Mutations in a nanobody directed at an HS6-type ribosomal protein

The surface covered by the nanobody consisted mainly of three loop segments of the target, bordered by helical residues, and combined exposed backbone with hydrophobic side chains, several acidic groups and an arginine. The target was the HS6-type ribosomal protein (S12/L30/L7a) of Oscillospiraceae, possibly a single domain of it. All structures and outcomes described here were predicted computationally, and binding was never measured.

Target sequence: MSSNGKSGILSMSRKAGKIVMGMDMVKDACSLGNAKAVFTAADISEKSLKEVRYTCARYEVKLYALGMTMDEVALGLGKRVGVVAMTDAGFAKSCAKGLEEIVIDRNEFGI

Starting nanobody (VHH, 113 residues): EVQLVESGGGVVQPGGSLRLSCVASRIIYRLKTTAWYRQTPGNQRDWLATILSSGKAHYADSVKGRFTVSRDNAKNTVYLQMNSLRPEDTALYYCRDFMSGYWGQGTLVTVSS

The two are predicted to dock like this:
């Protein structure tokens, strides 16, 4: 498999306790103001993509395409998830570097 | 608002091939990370493949080795080459970039003997 370009930062953020994993935890972090950035897997389901886009638009958190499959994410985090959120600004900035930002038109959701 | 437009579907026999195309409804809209999904009646859309802006591609196990996603950035077009088609590939096929919030009508692929 090709390089897991963000696998290292994902692993470090987990060890530091600065990442939440999975849709429910990401939504909670966004709603509480703790999410500094959110990241999606390349193979995210239709349903999860819609949900994370809404969540990020509603709580004004930046969303990025991670470029890794859920299986690649699991190698770094030990859990197969389609979305994660960095809860530390430094880790968020480092992870987002070079990634495609998913810019959301809030009108899509009526907000 | 921008919708993605799928084309290239049709009726083929098992073992056949089709090439699907994905374009944006507006000329100015540049496709970025784009994924293909397919849907059978009564089911959610299943993820098939994703191609990044860089051209790096990922595939679902069910289509790996048979389907190839590619892009032509000069034409602002993403393709799905489907080879060795099987009856279970019969579905409505959609493309979506991660920026777009809307689904197009899809393009129907029917594989029947």
């Amino acid at each position: 498999m090709s390089s897991n370009g963000k696998s290292g930062i994902l692993s470090m953020s987990r060890k530091a306790g600065k990442i939440v994993m999975g849709m429910d935890m990401v939504k909670d972090a966004c709603s509480l103001g703790n999410a500094k950035a959110v990241f999606t897997a390349a193979d995210i389901s239709e349903k999860s993509l819609k949900e994370v886009r809404y969540t990020c638009a509603r709580y004004e958190v930046k969303l990025y395409a991670l470029g890794m499959t859920m299986d690649e994410v699991a190698l770094g985090l030990g859990k197969r998830v389609g979305v994660v959120a960095m809860t530390d600004a430094g880790f968020a900035k480092s992870c987002a570097k070079g990634l495609e930002e998913i810019v959301i038109d809030r009108n899509e959701f009526g907000i | 608002e921008v919708q993605l437009v799928e084309s290239g579907g049709g009726v083929v026999q098992p073992g056949g091939s089709l090439r699907l195309s994905c374009v944006a409804s507006r000329i100015i809209y540049r496709l970025k990370t784009t994924a293909w999904y397919r849907q059978t009646p009564g089911n959610q859309r299943d993820w098939l493949a994703t191609i990044l802006s860089s051209g790096k591609a990922h595939y679902a196990d069910s289509v790996k080795g048979r389907f190839t996603v590619s892009r032509d950035n000069a034409k602002n077009t993403v393709y799905l080459q489907m080879n060795s088609l099987r009856p279970e590939d019969t579905a409505l096929y959609y493309c979506r970039d991660f920026m777009s919030g809307y689904w197009g009508q899809g393009t129907l692929v029917t594989v029947s003997s």

Numbering runs sequentially along each chain and follows no antibody scheme. Residues belong to the binder unless assigned to the target. In the starting model, framework residues Tyr37, Arg45 and Trp103 gathered around target Glu46, Trp47 lay against target Asp43, and all three CDRs made contact. A script chose the mutations and applied them at each step to the best design so far, termed the baseline.

Step 1. Ser53Gly and His58Gly in CDR2 were combined with Arg96Lys and Gly101Pro in CDR3. Ser53 had hydrogen-bonded to target Glu100, and His58 had rested on target Ala42 and Thr69 while bonding to the backbone of target Gly67. Arg96 had lain against target Leu49, and Gly101 had grazed target Arg53 and Glu108. The variant came out far behind in the prediction. It could not be placed reliably, perhaps partly because the glycines removed hydrogen-bonding side chains from CDR2.

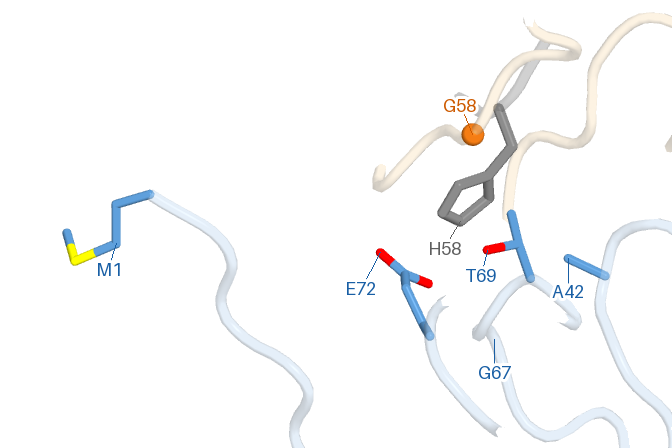
His58Gly beside target Ala42, Gly67 and Thr69, with the old side chain gray, the new one orange and target residues blue. The close-ups each come from a single predicted structure, whose polar contacts are dashed; the description keeps to bonds found in a majority of the models.

Step 2. Arg96Gln, Gly101Pro and Tyr102Ala all fell in CDR3. Arg96 had touched target Leu49 near the like-charged target Arg53, Gly101 had made only glancing contact, and Tyr102 had leaned on target Glu108. The modelled interaction became much weaker, with no dependable pose. Proline's rigidity or the missing tyrosine ring may have outweighed any relief of charge repulsion.

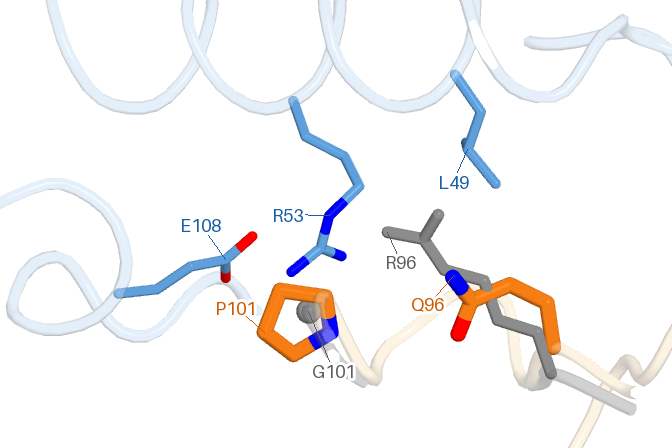
Arg96Gln and Gly101Pro with target Leu49, Arg53 and Glu108.

Step 3. Met99Asn replaced a CDR3 residue that had packed against target Ile102 and Val103 and hydrogen-bonded through its backbone to target Arg53. This design came out ahead in the prediction and became the baseline. Asn99 kept the contacts with target Arg53 and Ile102 but exchanged packing on target Val103 for a hydrogen bond to its backbone, while Phe98 lost contact with target Ala42. A short amide probably suited this exposed backbone better than a flexible, nonpolar methionine.

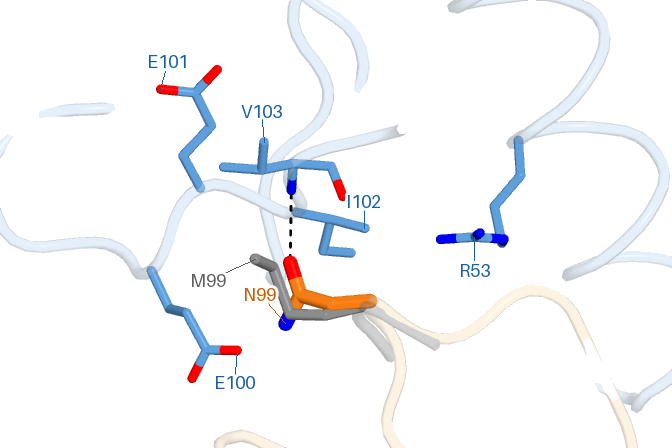
Met99Asn with target Arg53, Ile102 and Val103.

Step 4. Thr50Ile and Leu52Pro in CDR2 accompanied Arg96Pro. Thr50 had touched target Ala42 and bonded to its backbone, while Leu52 and Arg96 had met target Gly67 and Leu49, respectively. The variant was expected to be a far weaker binder, and its position was uncertain. Isoleucine lacks the bonding hydroxyl, and the prolines may have distorted the binder's backbone.

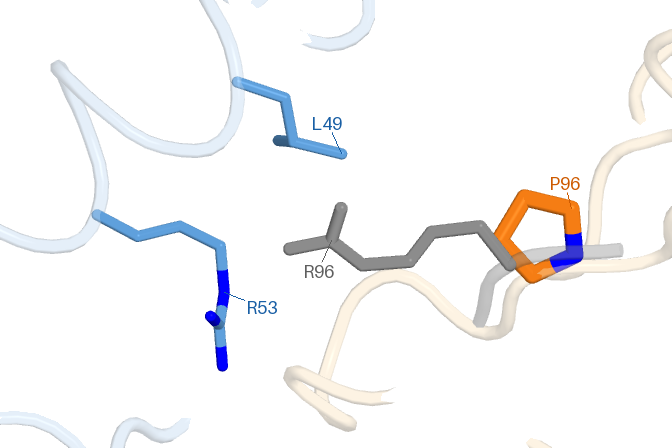
Arg96Pro with target Leu49 and Arg53.

Step 5. The mutations were Ser53Tyr, Lys56Glu, Asn99Tyr and Ser100Glu. Ser53, Lys56 and Asn99 had hydrogen-bonded to the target at Glu100, Ser2 and the Val103 backbone, respectively, and Ser100 had brushed target Arg53. The prediction put this design far behind, without settling on a pose. The tyrosines may have crowded sites held by small polar residues, and the glutamates may have been repelled by the target's acidic groups.

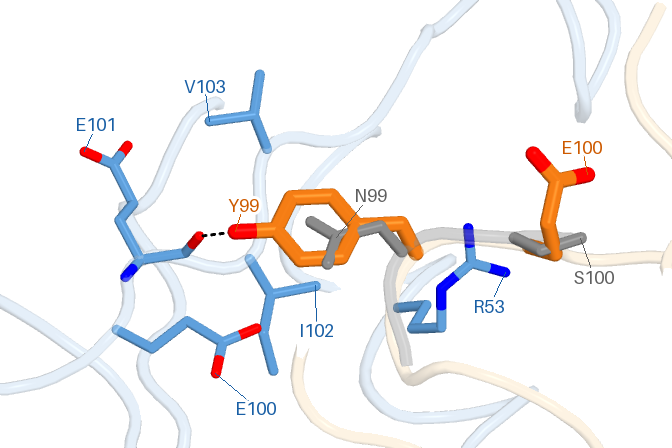
Asn99Tyr and Ser100Glu with target Arg53 and target Glu100 to Val103.

Step 6. Ser53Glu, Phe98Asn and Gly101Asp were introduced together. Phe98, in CDR3, had nestled against target Ile44, Leu49 and Ile102, its backbone bonded to target Arg53. Ser53 had bonded to target Glu100, and Gly101 had lain near target Glu108. The modelled interaction weakened sharply, and no reliable complex emerged. Likely causes were the loss of hydrophobic packing and the placement of carboxylates beside target glutamates.

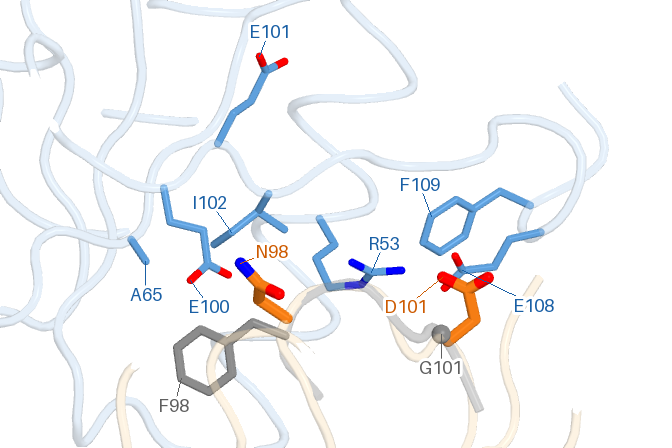
Phe98Asn and Gly101Asp, overlaid on the baseline pose, with target Arg53, Ile102 and Glu108.

Step 7. Thr33Ala in CDR1 was joined by His58Phe, Arg96His and Gly101Ala. Thr33 had bonded to target Glu100 through both side chain and backbone, and His58 to the backbone of target Gly67. Arg96 had rested on target Leu49, and Gly101 had skimmed target Arg53 and Glu108. The design was expected to be a stronger binder, and all four mutations were carried forward. Ala33 kept the backbone bond, Phe58 packed against target Ala42, Gly67 and Thr69, and His96 scarcely reached target Leu49. Ala101 touched target Glu108 and bonded to it through the backbone. Trp47, Ser53 and Lys56 gained contacts, whereas Lys32 and Leu52 loosened theirs. Removing a positive charge near target Arg53 plausibly helped, although no mutation was isolated.

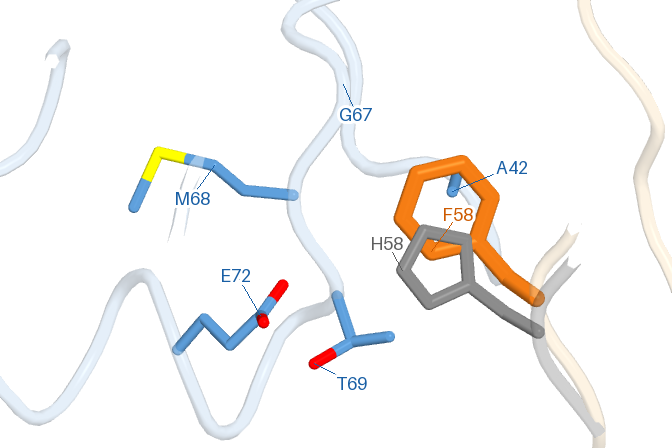
His58Phe with target Ala42, Gly67 and Thr69.

Step 8. Ala33Thr, His96Arg and Ala101Gly restored starting residues, alongside Asn99Leu. Ala33, Asn99 and Ala101 had bonded to target Glu100, Val103 and Glu108, respectively, and His96 had grazed target Leu49. In the prediction, the variant fell far behind. Thr33 regained its side-chain bond, but Arg96 again approached target Arg53, Leu99 packed on target Val103 without bonding, and Gly101 lost the bond to target Glu108. Trp47 also released target Ala42. Renewed repulsion and the missing amide may both have contributed; retaining Phe58 was not enough.

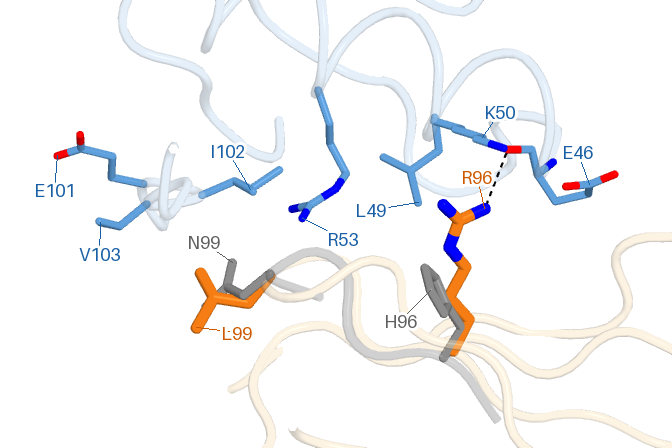
Asn99Leu and His96Arg with target Leu49, Arg53, Ile102 and Val103.

Step 9. Lys32Asn, Thr50Phe and Ser100Tyr altered each CDR. Thr50 had bonded to the backbone of target Ala42, whereas Lys32 had only brushed target Glu100, and Ser100 target Arg53 and Glu108. The modelled interaction grew much weaker, leaving the pose undefined. Phenylalanine could not replace the threonine's hydrogen bond and was probably too large for its site, though the other mutations may have contributed.

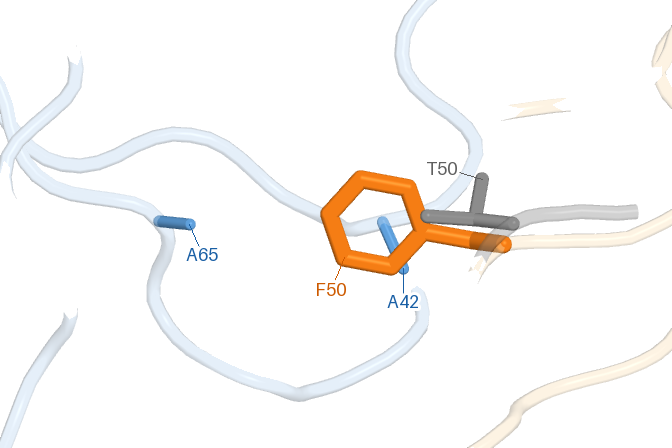
Thr50Phe with target Ala42 and Ala65.

Step 10. Leu52His, Phe98Trp and Asn99Ile were tested next. Leu52 had sat loosely by target Ala65, Gly67 and Glu100, Phe98 had covered target Ile44, Leu49 and Ile102, and Asn99 had bonded to target Val103. A far weaker binder was predicted, with no trustworthy placement. Tryptophan may have overfilled the hydrophobic patch, and isoleucine offered no side-chain hydrogen bond.

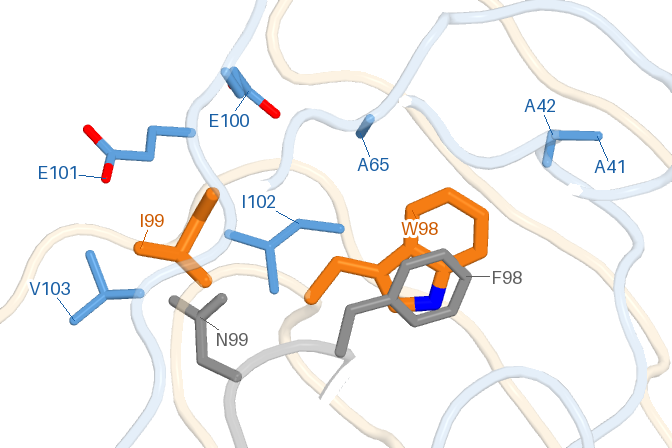
Phe98Trp and Asn99Ile with target Ala42, Ile102 and Val103.

Step 11. Leu52Ala, Phe98Ile and Asn99Asp replaced the same residues, with the same prior contacts. This combination came out far behind in the prediction. The binder adopted a different pose, in which Ile98 lay against target Tyr54 and bonded through its backbone to target Lys50. Asp99 grazed that lysine, and Ala52 grazed target Gly110. The shift suggested that the altered loops no longer held the original site.

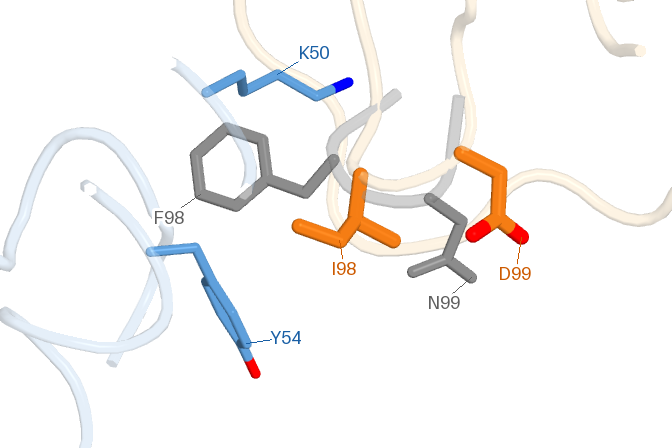
Phe98Ile and Asn99Asp with target Lys50 and Tyr54, the baseline binder overlaid on the variant's pose.

Step 12. Thr34Val, Ser100Thr and Ala101Gly were combined. Thr34, in CDR1, had made no consistent target contact, Ser100 had skimmed target Arg53 and Glu108, and Ala101 had touched and bonded to target Glu108. The modelled interaction got stronger, and this design became the baseline. Val34 and Thr100 engaged the target no more than their predecessors, while Gly101 kept the backbone bond but lost the packing. The contacts did not explain the gain.

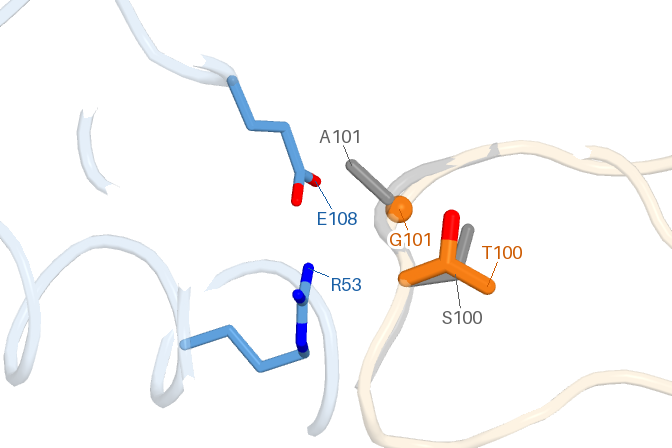
Ala101Gly and Ser100Thr with target Arg53 and Glu108.

Step 13. This step comprised Lys32His, Ser53Tyr, Phe58Asn and Phe98Met. Lys32 had brushed target Glu100, and Ser53 had bonded to it through side chain and backbone. Phe58 had covered target Ala42, Gly67 and Thr69, and Phe98 the hydrophobic patch. The variant was expected to bind far more weakly and could not be positioned with confidence. Losing both phenyl rings probably removed important packing, and Tyr53 may have been too bulky.

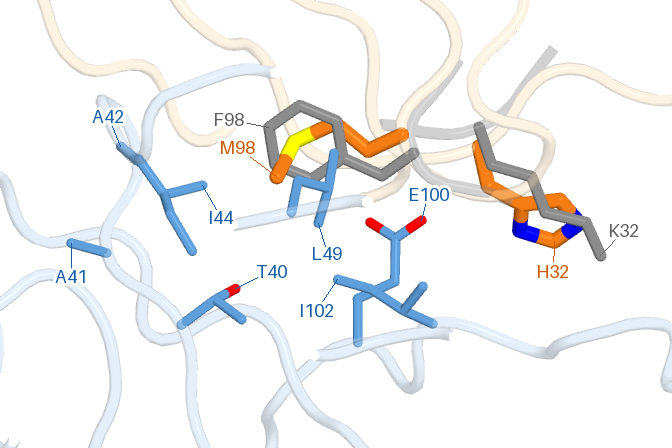
Phe98Met and Lys32His with target Ile44, Leu49, Glu100 and Ile102.

Step 14. Phe98Leu alone replaced the ring that had contacted target Ile44, Leu49 and Ile102. The prediction placed it far behind the baseline. Leu98 preserved the backbone bond to target Arg53 but none of that packing. Tyr37, Thr50 and Phe58 also lost packing against target Glu46, Ala42 and Thr69, respectively. Hydrophobicity alone thus appeared insufficient, and the ring's size and flat shape probably helped seat the wider interface.

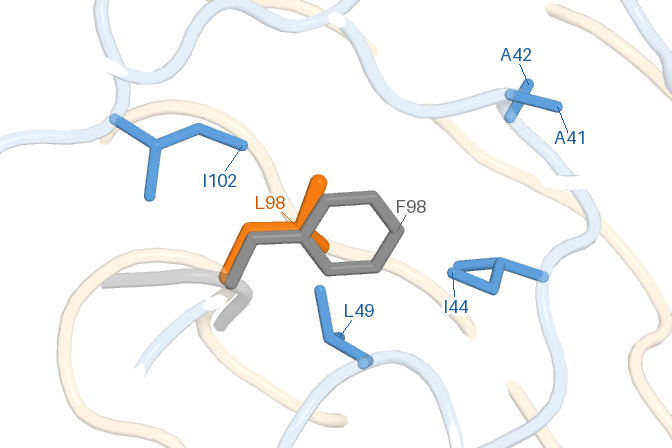
Phe98Leu with target Ile44, Leu49 and Ile102.

Step 15. His96Trp, also a single mutation, enlarged a residue that had only lightly touched target Leu49. The modelled interaction became far weaker. Trp96 packed against target Glu46, Leu49 and Lys50, but Gly101 and Tyr102 lost their hold on target Glu108. The indole may have displaced the end of CDR3, at a cost greater than the benefit of its own packing.

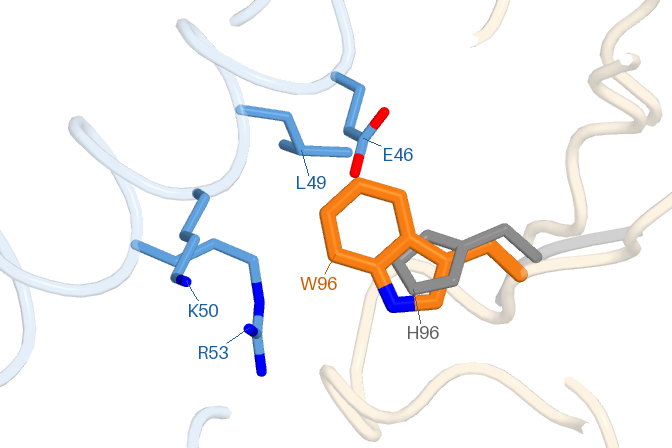
His96Trp with target Glu46, Leu49, Lys50 and Arg53.

Step 16. Leu52Pro was introduced with Asn99Thr and Thr100Lys. Asn99 had bonded to the backbone of target Val103, while Leu52 and Thr100 had made slight contacts, including target Gly67 and Arg53, respectively. The design trailed far behind in the prediction and lacked a reliable pose. Threonine may have been too short for the bond, lysine repelled by target Arg53, or proline disruptive to CDR2.

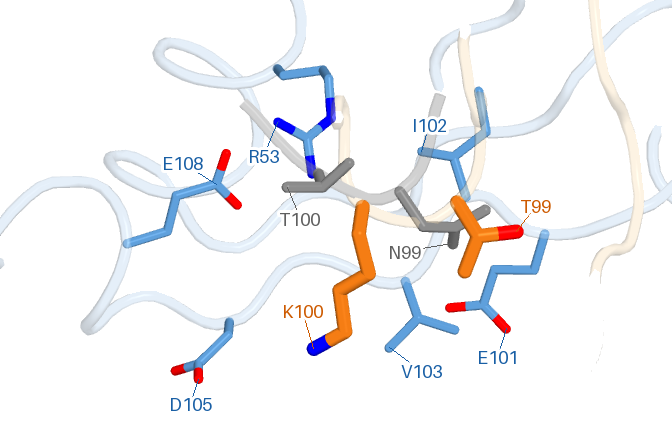
Asn99Thr and Thr100Lys with target Arg53, Val103 and Glu108.

Step 17. Lys32Trp, Ser53Arg and Lys56Glu changed CDR1 and CDR2. Lys32 had grazed target Glu100, Ser53 had bonded to it, and Lys56 had brushed target Ser3, Asn4 and Gly67. Much weaker binding was predicted, and the arrangement of the complex was uncertain. Although arginine complemented the glutamate's charge, it may not have fitted where serine had bonded at short range.

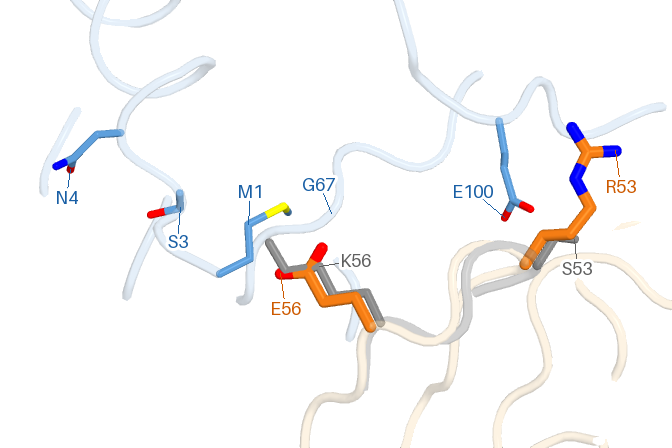
Ser53Arg and Lys56Glu with target Ser3, Asn4, Gly67 and Glu100.

Step 18. Lys32Leu, Leu52Arg, Thr100Ala and Tyr102Lys were applied together. Tyr102 had packed against target Glu108, which Thr100 had only skimmed, and Lys32 and Leu52 had lightly touched target Glu100. The modelled interaction weakened greatly, with no dependable placement. Loss of the tyrosine ring or crowding by Arg52 could have been responsible, but the effects could not be separated.

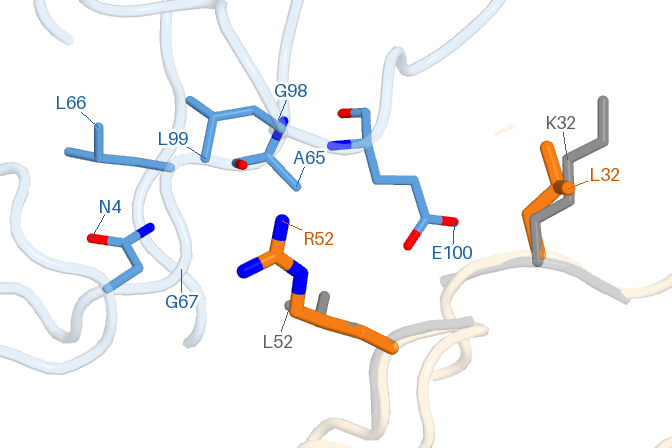
Leu52Arg and Lys32Leu, overlaid on the baseline pose, with target Ala65, Gly67 and Glu100.

The best design overall was that of step 12, which differed from the start by Thr33Ala, Thr34Val, His58Phe, Arg96His, Met99Asn and Ser100Thr. It came out far ahead of the starting nanobody in the prediction, and its interface was modelled with confidence.

Final nanobody: EVQLVESGGGVVQPGGSLRLSCVASRIIYRLKAVAWYRQTPGNQRDWLATILSSGKAFYADSVKGRFTVSRDNAKNTVYLQMNSLRPEDTALYYCHDFNTGYWGQGTLVTVSS

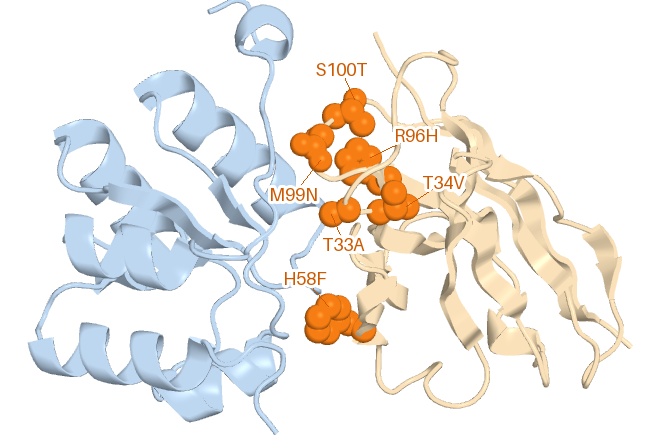
The final complex, with the target pale blue, the binder pale orange and side chains that differ from the start shown as orange spheres.

Against this target, the predictions favored phenylalanine at binder position 98, covering target Ile44, Leu49 and Ile102, and asparagine at 99, bonding to the backbone of target Val103. Both residues also held target Arg53 through their backbones. At 96, histidine was preferred to the bulkier tryptophan. These three side-chain preferences were each supported by a single mutation.

With less certainty, because the mutations came in groups, the predictions favored small hydroxyl side chains at 50 and 53 for target Ala42 and Glu100, an aromatic ring at 58, and a small residue at 101 followed by Tyr102 for target Glu108. The framework contacts of Tyr37, Arg45, Trp47 and Trp103, including the salt bridge from Arg45 to target Glu46, were present in the final model but were never varied. The features to avoid, as predicted, were replacement of Phe98, prolines in the contacting CDRs, bulky side chains at 50, 53 or 96, and like charges beside target Arg53 or the target's glutamates.